# Substitutions in a minibinder against a Nafulsella turpanensis response regulator

The binder covers a largely helical face of a response regulator from Nafulsella turpanensis, together with a neighbouring strand and loop. This surface mixes exposed hydrophobic side chains with threonines and charged residues.

Target sequence: MPGKFNSILLVDDDRTTNHFNKLLLEDMALAEQIQLASHGQEALSLIKETVSRSPKEQPSPMTSLIFLDLYMPVMNGIEFLKALEQQYKEALQQGLCIVLLTSSSQPGDLELAKNFRIANVLKKPLTSEKVKLVVREVFKAREPGK

Starting binder, 78 residues: MSEDVRDWIEQFRWAIRFFERRPGRDDAELDRLLRKASEEQKAVMSSNDDDDEELERRLREAYRELLENMLRFLGLLR

Backbone model:
């Protein structure tokens, strides 16, 4: 059986959708902790806490998943990705997974996002079927041999 | 019908069912809000016309209104 994520972080300035997506993910019982951020700087602060809590004895390297909207005030998604890569490159290499949530109407931002380590790109809305797909892909990549 | 429209329909229906199955759901205002949302979803779908972009927009707006009403009613938004 695939395990749970240690944390899932929802990054979107749409607080209504963020709160409901948290309820969706809680109903699916996929993570120990589900956190919300409304802009990139808040998201970075939460990631800092998550990384500093990586105890030596956790068996999986990084079982954290980020759902990221590119359009946010204060620090947009591209600025967030740049900062994450500069500050947490090792976490990205060890399994911090980023999934973009897009409205599909902004091809310039998706093109810029290709310069970053992105596990998947999903169209809004986030649905249980889309979450199951991502979960299967993330945990399949961790199973030896299959 | 586009895959995007189908995703919004699925999520709209999932959200209605999610709020319907809450324990202790005997509040008349909650029932009213859920019935309103179900009627709006049906009205959008029965318009049948036909521009998937407009249908998606109407579904997204109705969905957002459902979420706002429910989350405020439940005290999860201000």
């Amino acid at each position: 059986m695939p395990g749970k994520f240690n944390s899932i972080l929802l990054v979107d300035d749409d607080r209504t959708t963020n709160h409901f997506n948290k309820l969706l993910l809680e109903d699916m019982a996929l993570a120990e902790q589900i956190q919300l951020a409304s802009h990139g700087q808040e998201a970075l602060s939460l990631i800092k806490e998550t990384v500093s809590r990586s105890p030596k004895e956790q068996p999986s390297p990084m079982t954290s998943l980020i759902f990221l909207d590119l359009y946010m005030p204060v620090m947009n998604g591209i600025e967030f990705l740049k900062a994450l890569e500069q500050q947490y490159k090792e976490a990205l290499q060890q399994g911090l997974c980023i999934v973009l949530l897009t409205s599909s109407s902004q091809p310039g931002d998706l093109e810029l996002a290709k310069n970053f380590r992105i596990a998947n790109v999903l169209k809004k809305p986030l649905t249980s079927e889309k979450v199951k797909l991502v979960v299967r892909e993330v945990f399949k990549a961790r199973e030896p041999g299959k | 019908m586009s895959e995007d429209v189908r995703d919004w329909i699925e999520q709209f229906r999932w959200a209605i069912r999610f709020f319907e199955r809450r324990p202790g759901r005997d509040d008349a205002e909650l029932d009213r809000l859920l019935r309103k949302a179900s009627e709006e979803q049906k009205a959008v779908m029965s318009s049948n016309d036909d521009d998937d972009e407009e249908l998606e927009r109407r579904l997204r707006e109705a969905y957002r209104e459902l979420l706002e009403n429910m989350l405020r009613f439940l005290g999860l938004l201000r």

Binder helix 1 runs across target F20, L23, L24 and D27 and reaches the segment from K123 to K130. Binder helix 3 and the loop after it lie along target D14, T16, H19, F20 and L23. All structures and effects on binding are computed estimates, untested by experiment. Each trial makes one substitution in the parent, the best binder so far.

## 1. R21Y

The substitution R21Y is made in binder helix 1, and the predicted outcome is a decline in binding. Arginine forms a salt bridge with target D27, whereas tyrosine finds no lasting partner on the target. Losing the charge pair probably explains the decline, and R21 stays.

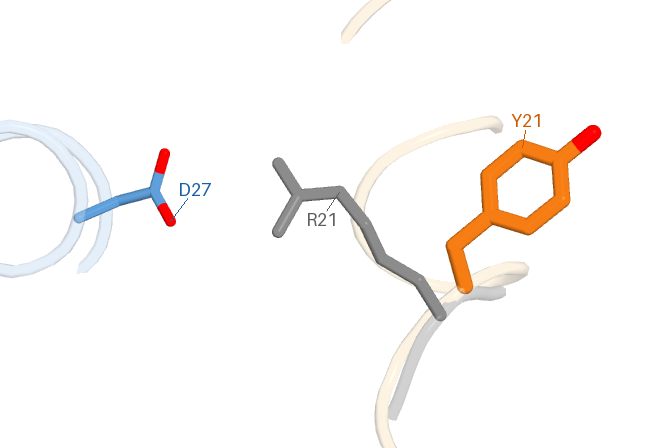
Binder R21Y near target D27, with the old side chain gray, the new one orange and target residues blue. Only one of the repeated predictions is pictured each time, with dashes for its possible hydrogen bonds; some don't hold up in repeat predictions, and the text doesn't count them.

## 2. E10R

E10R, also in helix 1, is classified as neutral for predicted affinity. The glutamate lies close to the like charge of target E129. Arginine removes that pairing but makes no stable contact of its own, which suggests that any repulsion costs little. The parent is kept.

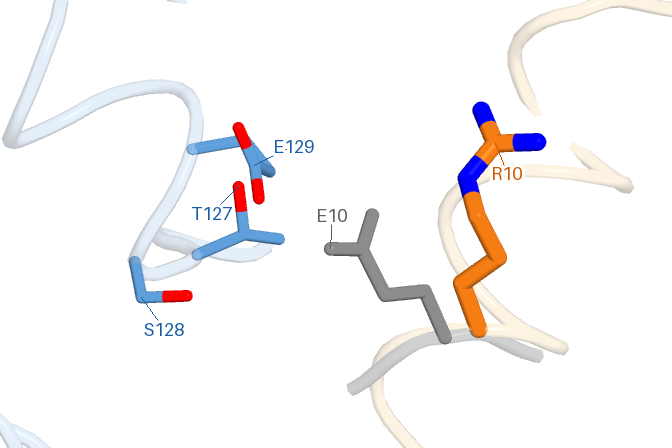
Binder E10R with target T127, S128 and E129.

## 3. F18M

The F18M variant is predicted to bind less tightly than the parent. From helix 1, the phenylalanine spans target F20, L23 and D27, while methionine reaches only F20 and L23. Binder Q11 gains a hydrogen bond to the backbone of target L126 and binder L71 meets target H19, but these apparently cannot make up for the broad ring. F18 is retained.

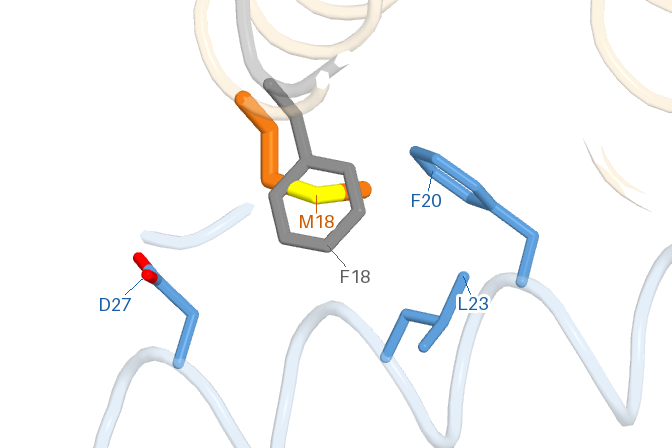
Binder F18M with target F20, L23 and D27.

## 4. L77V

When L77V is introduced in the binder's terminal loop, the modelled complex is about as tight as before. Leucine rests against target T16 and H19, and the shorter valine keeps only H19. Binder Q11 again bonds to the target L126 backbone. A smaller hydrophobic residue seems adequate, but it is not adopted.

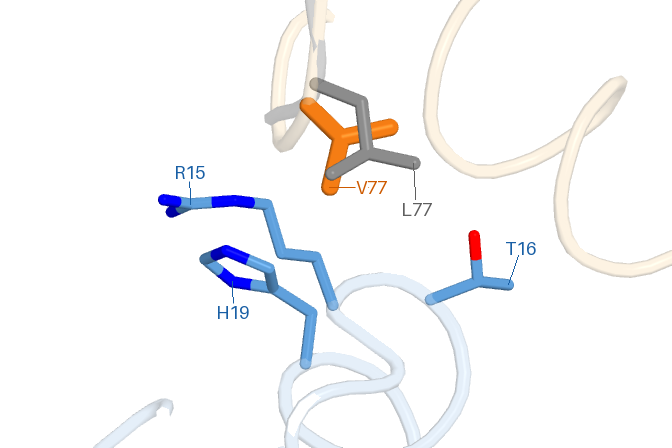
Binder L77V with target R15, T16 and H19.

## 5. E68L

With E68L in helix 3, computed affinity roughly matches the parent's. Glutamate lies against target T16, which leucine only grazes, and binder E10 is no longer close to target E129. Neither change appears to matter much, and the parent stands.

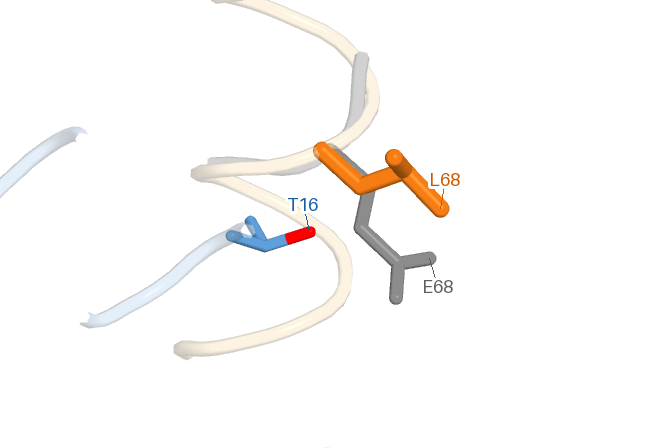
Binder E68L with target T16.

## 6. R64M

Against the parent, the R64M variant wins on predicted affinity. This helix 3 position trades a salt bridge with target D14 for packing against target T16. Elsewhere, binder L77 gains contact with target R15, and binder E10 moves clear of target E129. An exposed salt bridge competes with water, so nonpolar contact with the threonine may be worth more. R64M is carried forward.

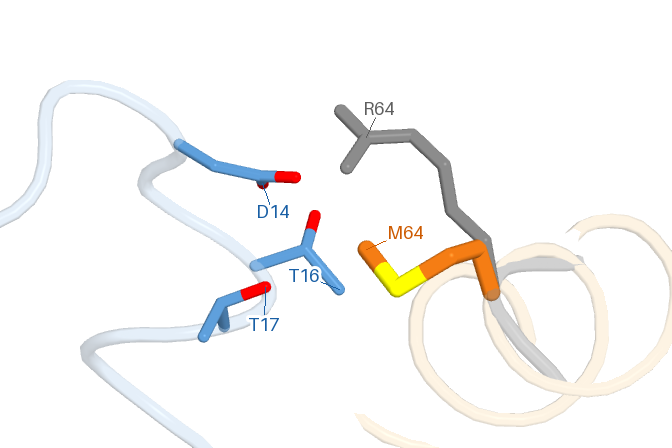
Binder R64M with target D14, T16 and T17.

## 7. L77Q

The binder's loop receives L77Q, and binding is predicted to decline. In the new parent, leucine touches target R15, T16 and H19. Glutamine holds none of them, although binder L71 picks up H19. Given the earlier tolerance of valine, the position seems to need hydrophobic character more than a particular length. L77 stays.

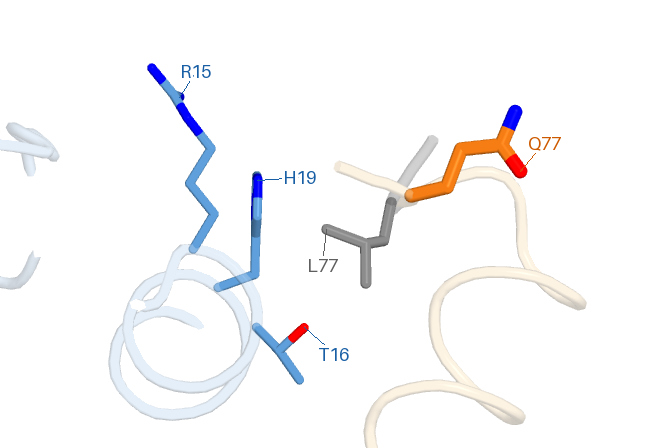
Binder L77Q with target R15, T16 and H19.

## 8. E68N

E68N is classed as neutral for computed affinity. Asparagine preserves the glutamate's packing against target T16 and adds a hydrogen bond to it, perhaps merely replacing one with water. Acidic, hydrophobic and neutral polar residues all fare similarly at this helix 3 position, and E68 is kept.

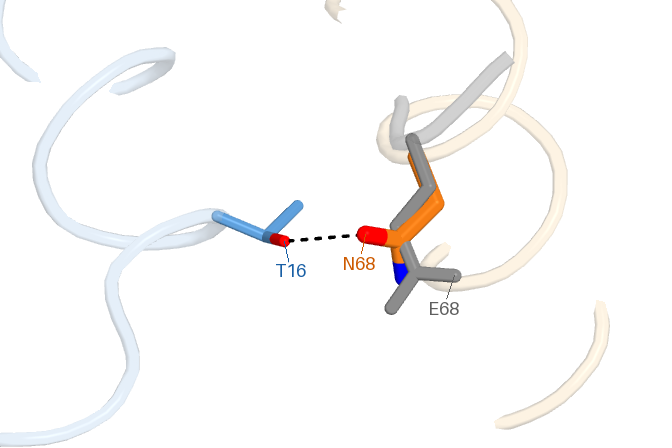
Binder E68N with target T16.

## 9. L76I

The complex with the L76I variant is predicted to be tighter than the parent's. In the terminal loop, leucine contacts only target L23, whereas isoleucine reaches both L23 and H19. Branching nearer the backbone plausibly fits the space between them better while preserving hydrophobicity. The design with R64M and L76I becomes the parent.

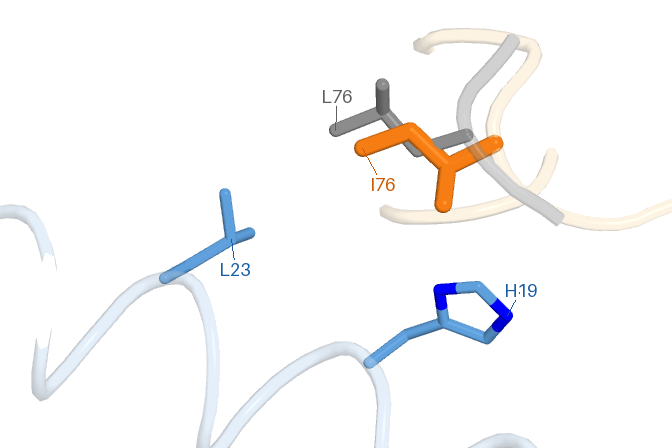
Binder L76I with target H19 and L23.

## 10. W8K

When W8K is introduced in helix 1, the modelled complex is far weaker. Tryptophan lies across target K124 and P125, while lysine only brushes the proline. Aromatic rings pack well against proline, and a flexible cation is probably a poor replacement beside the target's lysines.

The disturbance also spreads along the helix. Binder E3 replaces D4 in the salt bridge to target K123, binder E10 replaces Q11 against target T127, and binder Q11 meets target F20 as binder F19 leaves it. W8 is retained.

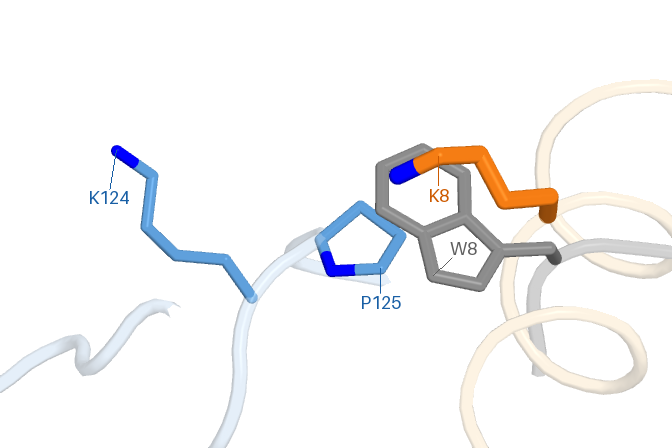
Binder W8K with target K124 and P125.

## 11. Q11A

With Q11A in helix 1, predicted affinity is about level with the parent's. Glutamine touches target P125 and T127, and alanine keeps only P125. The longer reach and the amide therefore seem dispensable. The parent is unchanged.

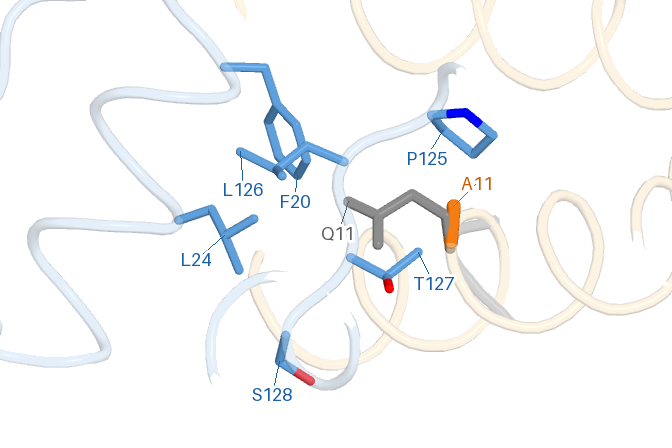
Binder Q11A with target F20, L24 and P125 to S128.

## 12. F18M

Against the current parent, F18M loses on predicted affinity, as it did in the starting design. Methionine again keeps target F20 and L23 but gives up D27. The repeat supports a preference for the broader ring, and F18 stays.

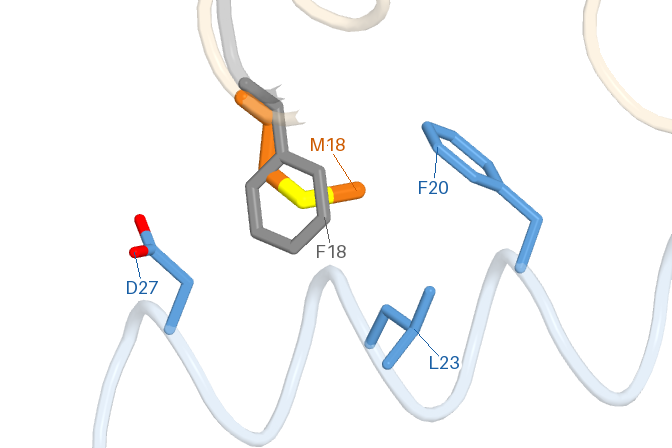
Binder F18M with target F20, L23 and D27.

## 13. F19I

F19I is made in helix 1, and the predicted outcome is a large decline in binding. The binder's phenylalanine meets the ring of target F20, but isoleucine makes no persistent contact with the target. Binder L71 gains target H19 without rescuing the design. The aliphatic side chain probably lacks the reach and flat face needed here, so F19 is kept.

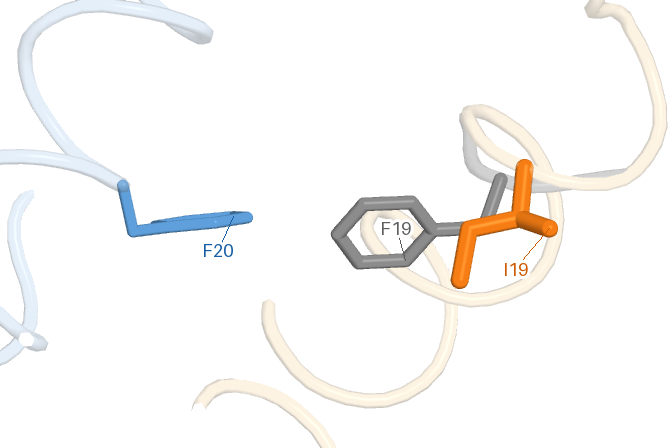
Binder F19I with target F20.

## 14. Q11T

Q11T is classified as neutral for modelled affinity. Like alanine, threonine retains target P125 and loses T127. Binder W14 gains contact with target T127 and a hydrogen bond to S128, and binder F18 reaches target L24. Meanwhile, binder D7 loses target P125 and its salt bridge to K130, and binder W8 loses target K124. These shifts may cancel, and the parent stands.

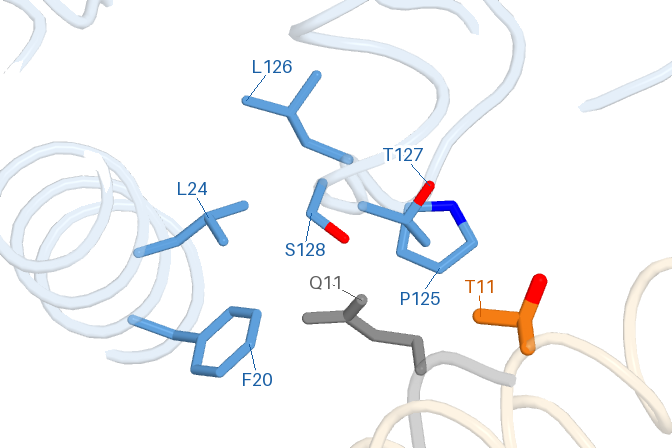
Binder Q11T with target F20, L24 and P125 to S128.

## 15. F18R

The F18R variant is expected to bind less tightly than the parent. Arginine lies against target D27 and forms a salt bridge with it, but abandons F20 and L23. Methionine shows the reverse pattern and also falls short, suggesting that phenylalanine succeeds by covering both parts of the site. F18 remains.

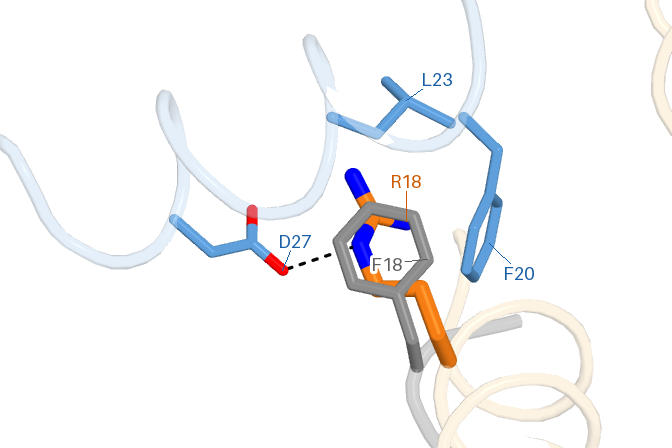
Binder F18R with target F20, L23 and D27.

## 16. L67Q

When L67Q is introduced in helix 3, the computed complex is weaker. Glutamine touches target T16 and F20 just as leucine does, but burying an amide beside an aromatic ring is probably costly. Binder M64, I76 and L77 also lose target T16, L23 and R15, respectively. In helix 1, binder E10 gains target T127, and binder W14 gains target L23 and a hydrogen bond to D27, apparently too little to compensate. L67 is retained.

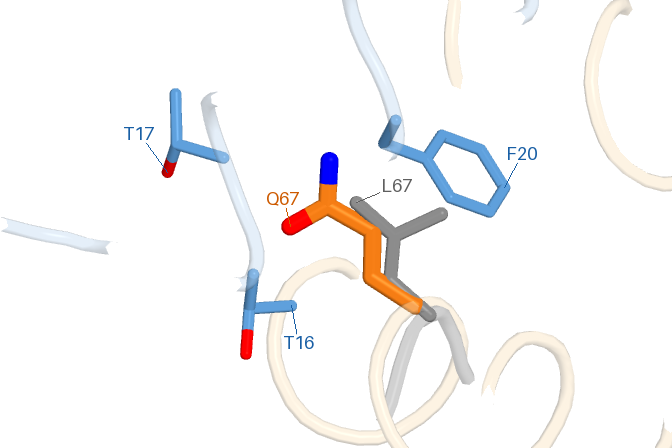
Binder L67Q with target T16, T17 and F20.

## 17. F19L

With F19L, predicted affinity decreases relative to the parent. Leucine, like isoleucine, fails to hold target F20, again pointing to a need for the ring. Binder F18 loses target D27, while binder Q11, M70 and L71 gain target L126, F20 and H19, respectively. The contacts do not clearly explain why leucine costs less than isoleucine. F19 stays.

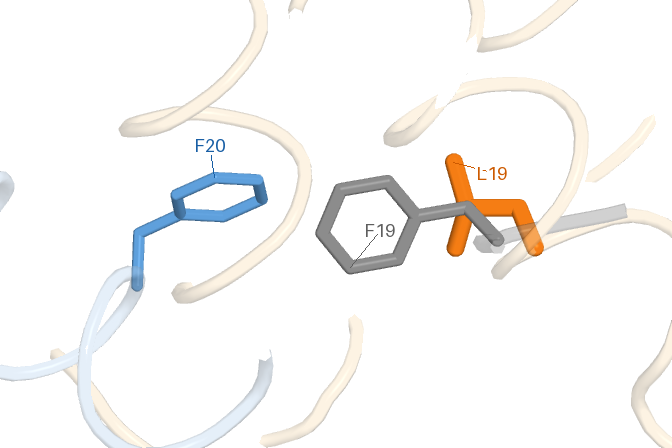
Binder F19L with target F20.

## The resulting design

The best design carries R64M and L76I. It is predicted to bind far better than the starting binder, and its interface is modelled with confidence.

Final sequence: MSEDVRDWIEQFRWAIRFFERRPGRDDAELDRLLRKASEEQKAVMSSNDDDDEELERRLREAYMELLENMLRFLGILR

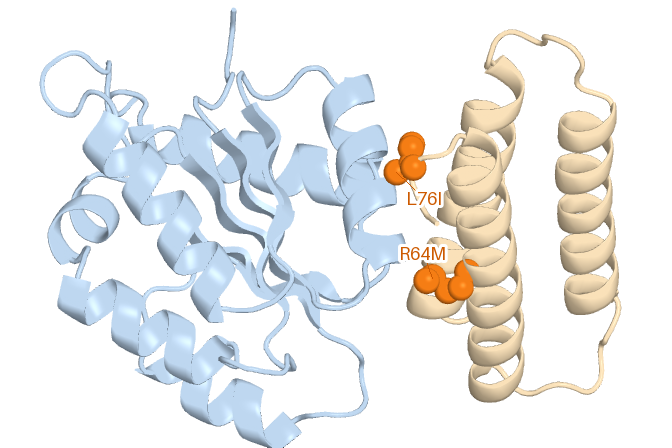
The final complex, with the target pale blue, the binder pale orange and the side chains that differ from the start as orange spheres.

## What this target wants from a binder

The predictions favor a hydrophobic enclosure around target F20 and L23, with phenylalanine at binder positions 18 and 19 and leucine at 67. Binder W14, A15 and Y63 also surround target F20, although they are not varied here. On either side of this centre, the models prefer tryptophan at binder position 8, against target K124 and P125, and arginine at 21, paired with target D27.

Along target R15, T16, H19 and L23, they favor nonpolar binder side chains: methionine at 64, isoleucine at 76, and leucine at 77, where valine is tolerated in the starting design. Binder positions 10, 11 and 68 accept every replacement tried.

The changes to avoid are removing the rings at binder positions 8, 18 and 19, giving up the charge at 21, and placing a polar amide at 67 or 77. An added salt bridge or hydrogen bond is not enough in itself to improve predicted binding, especially when it displaces hydrophobic packing.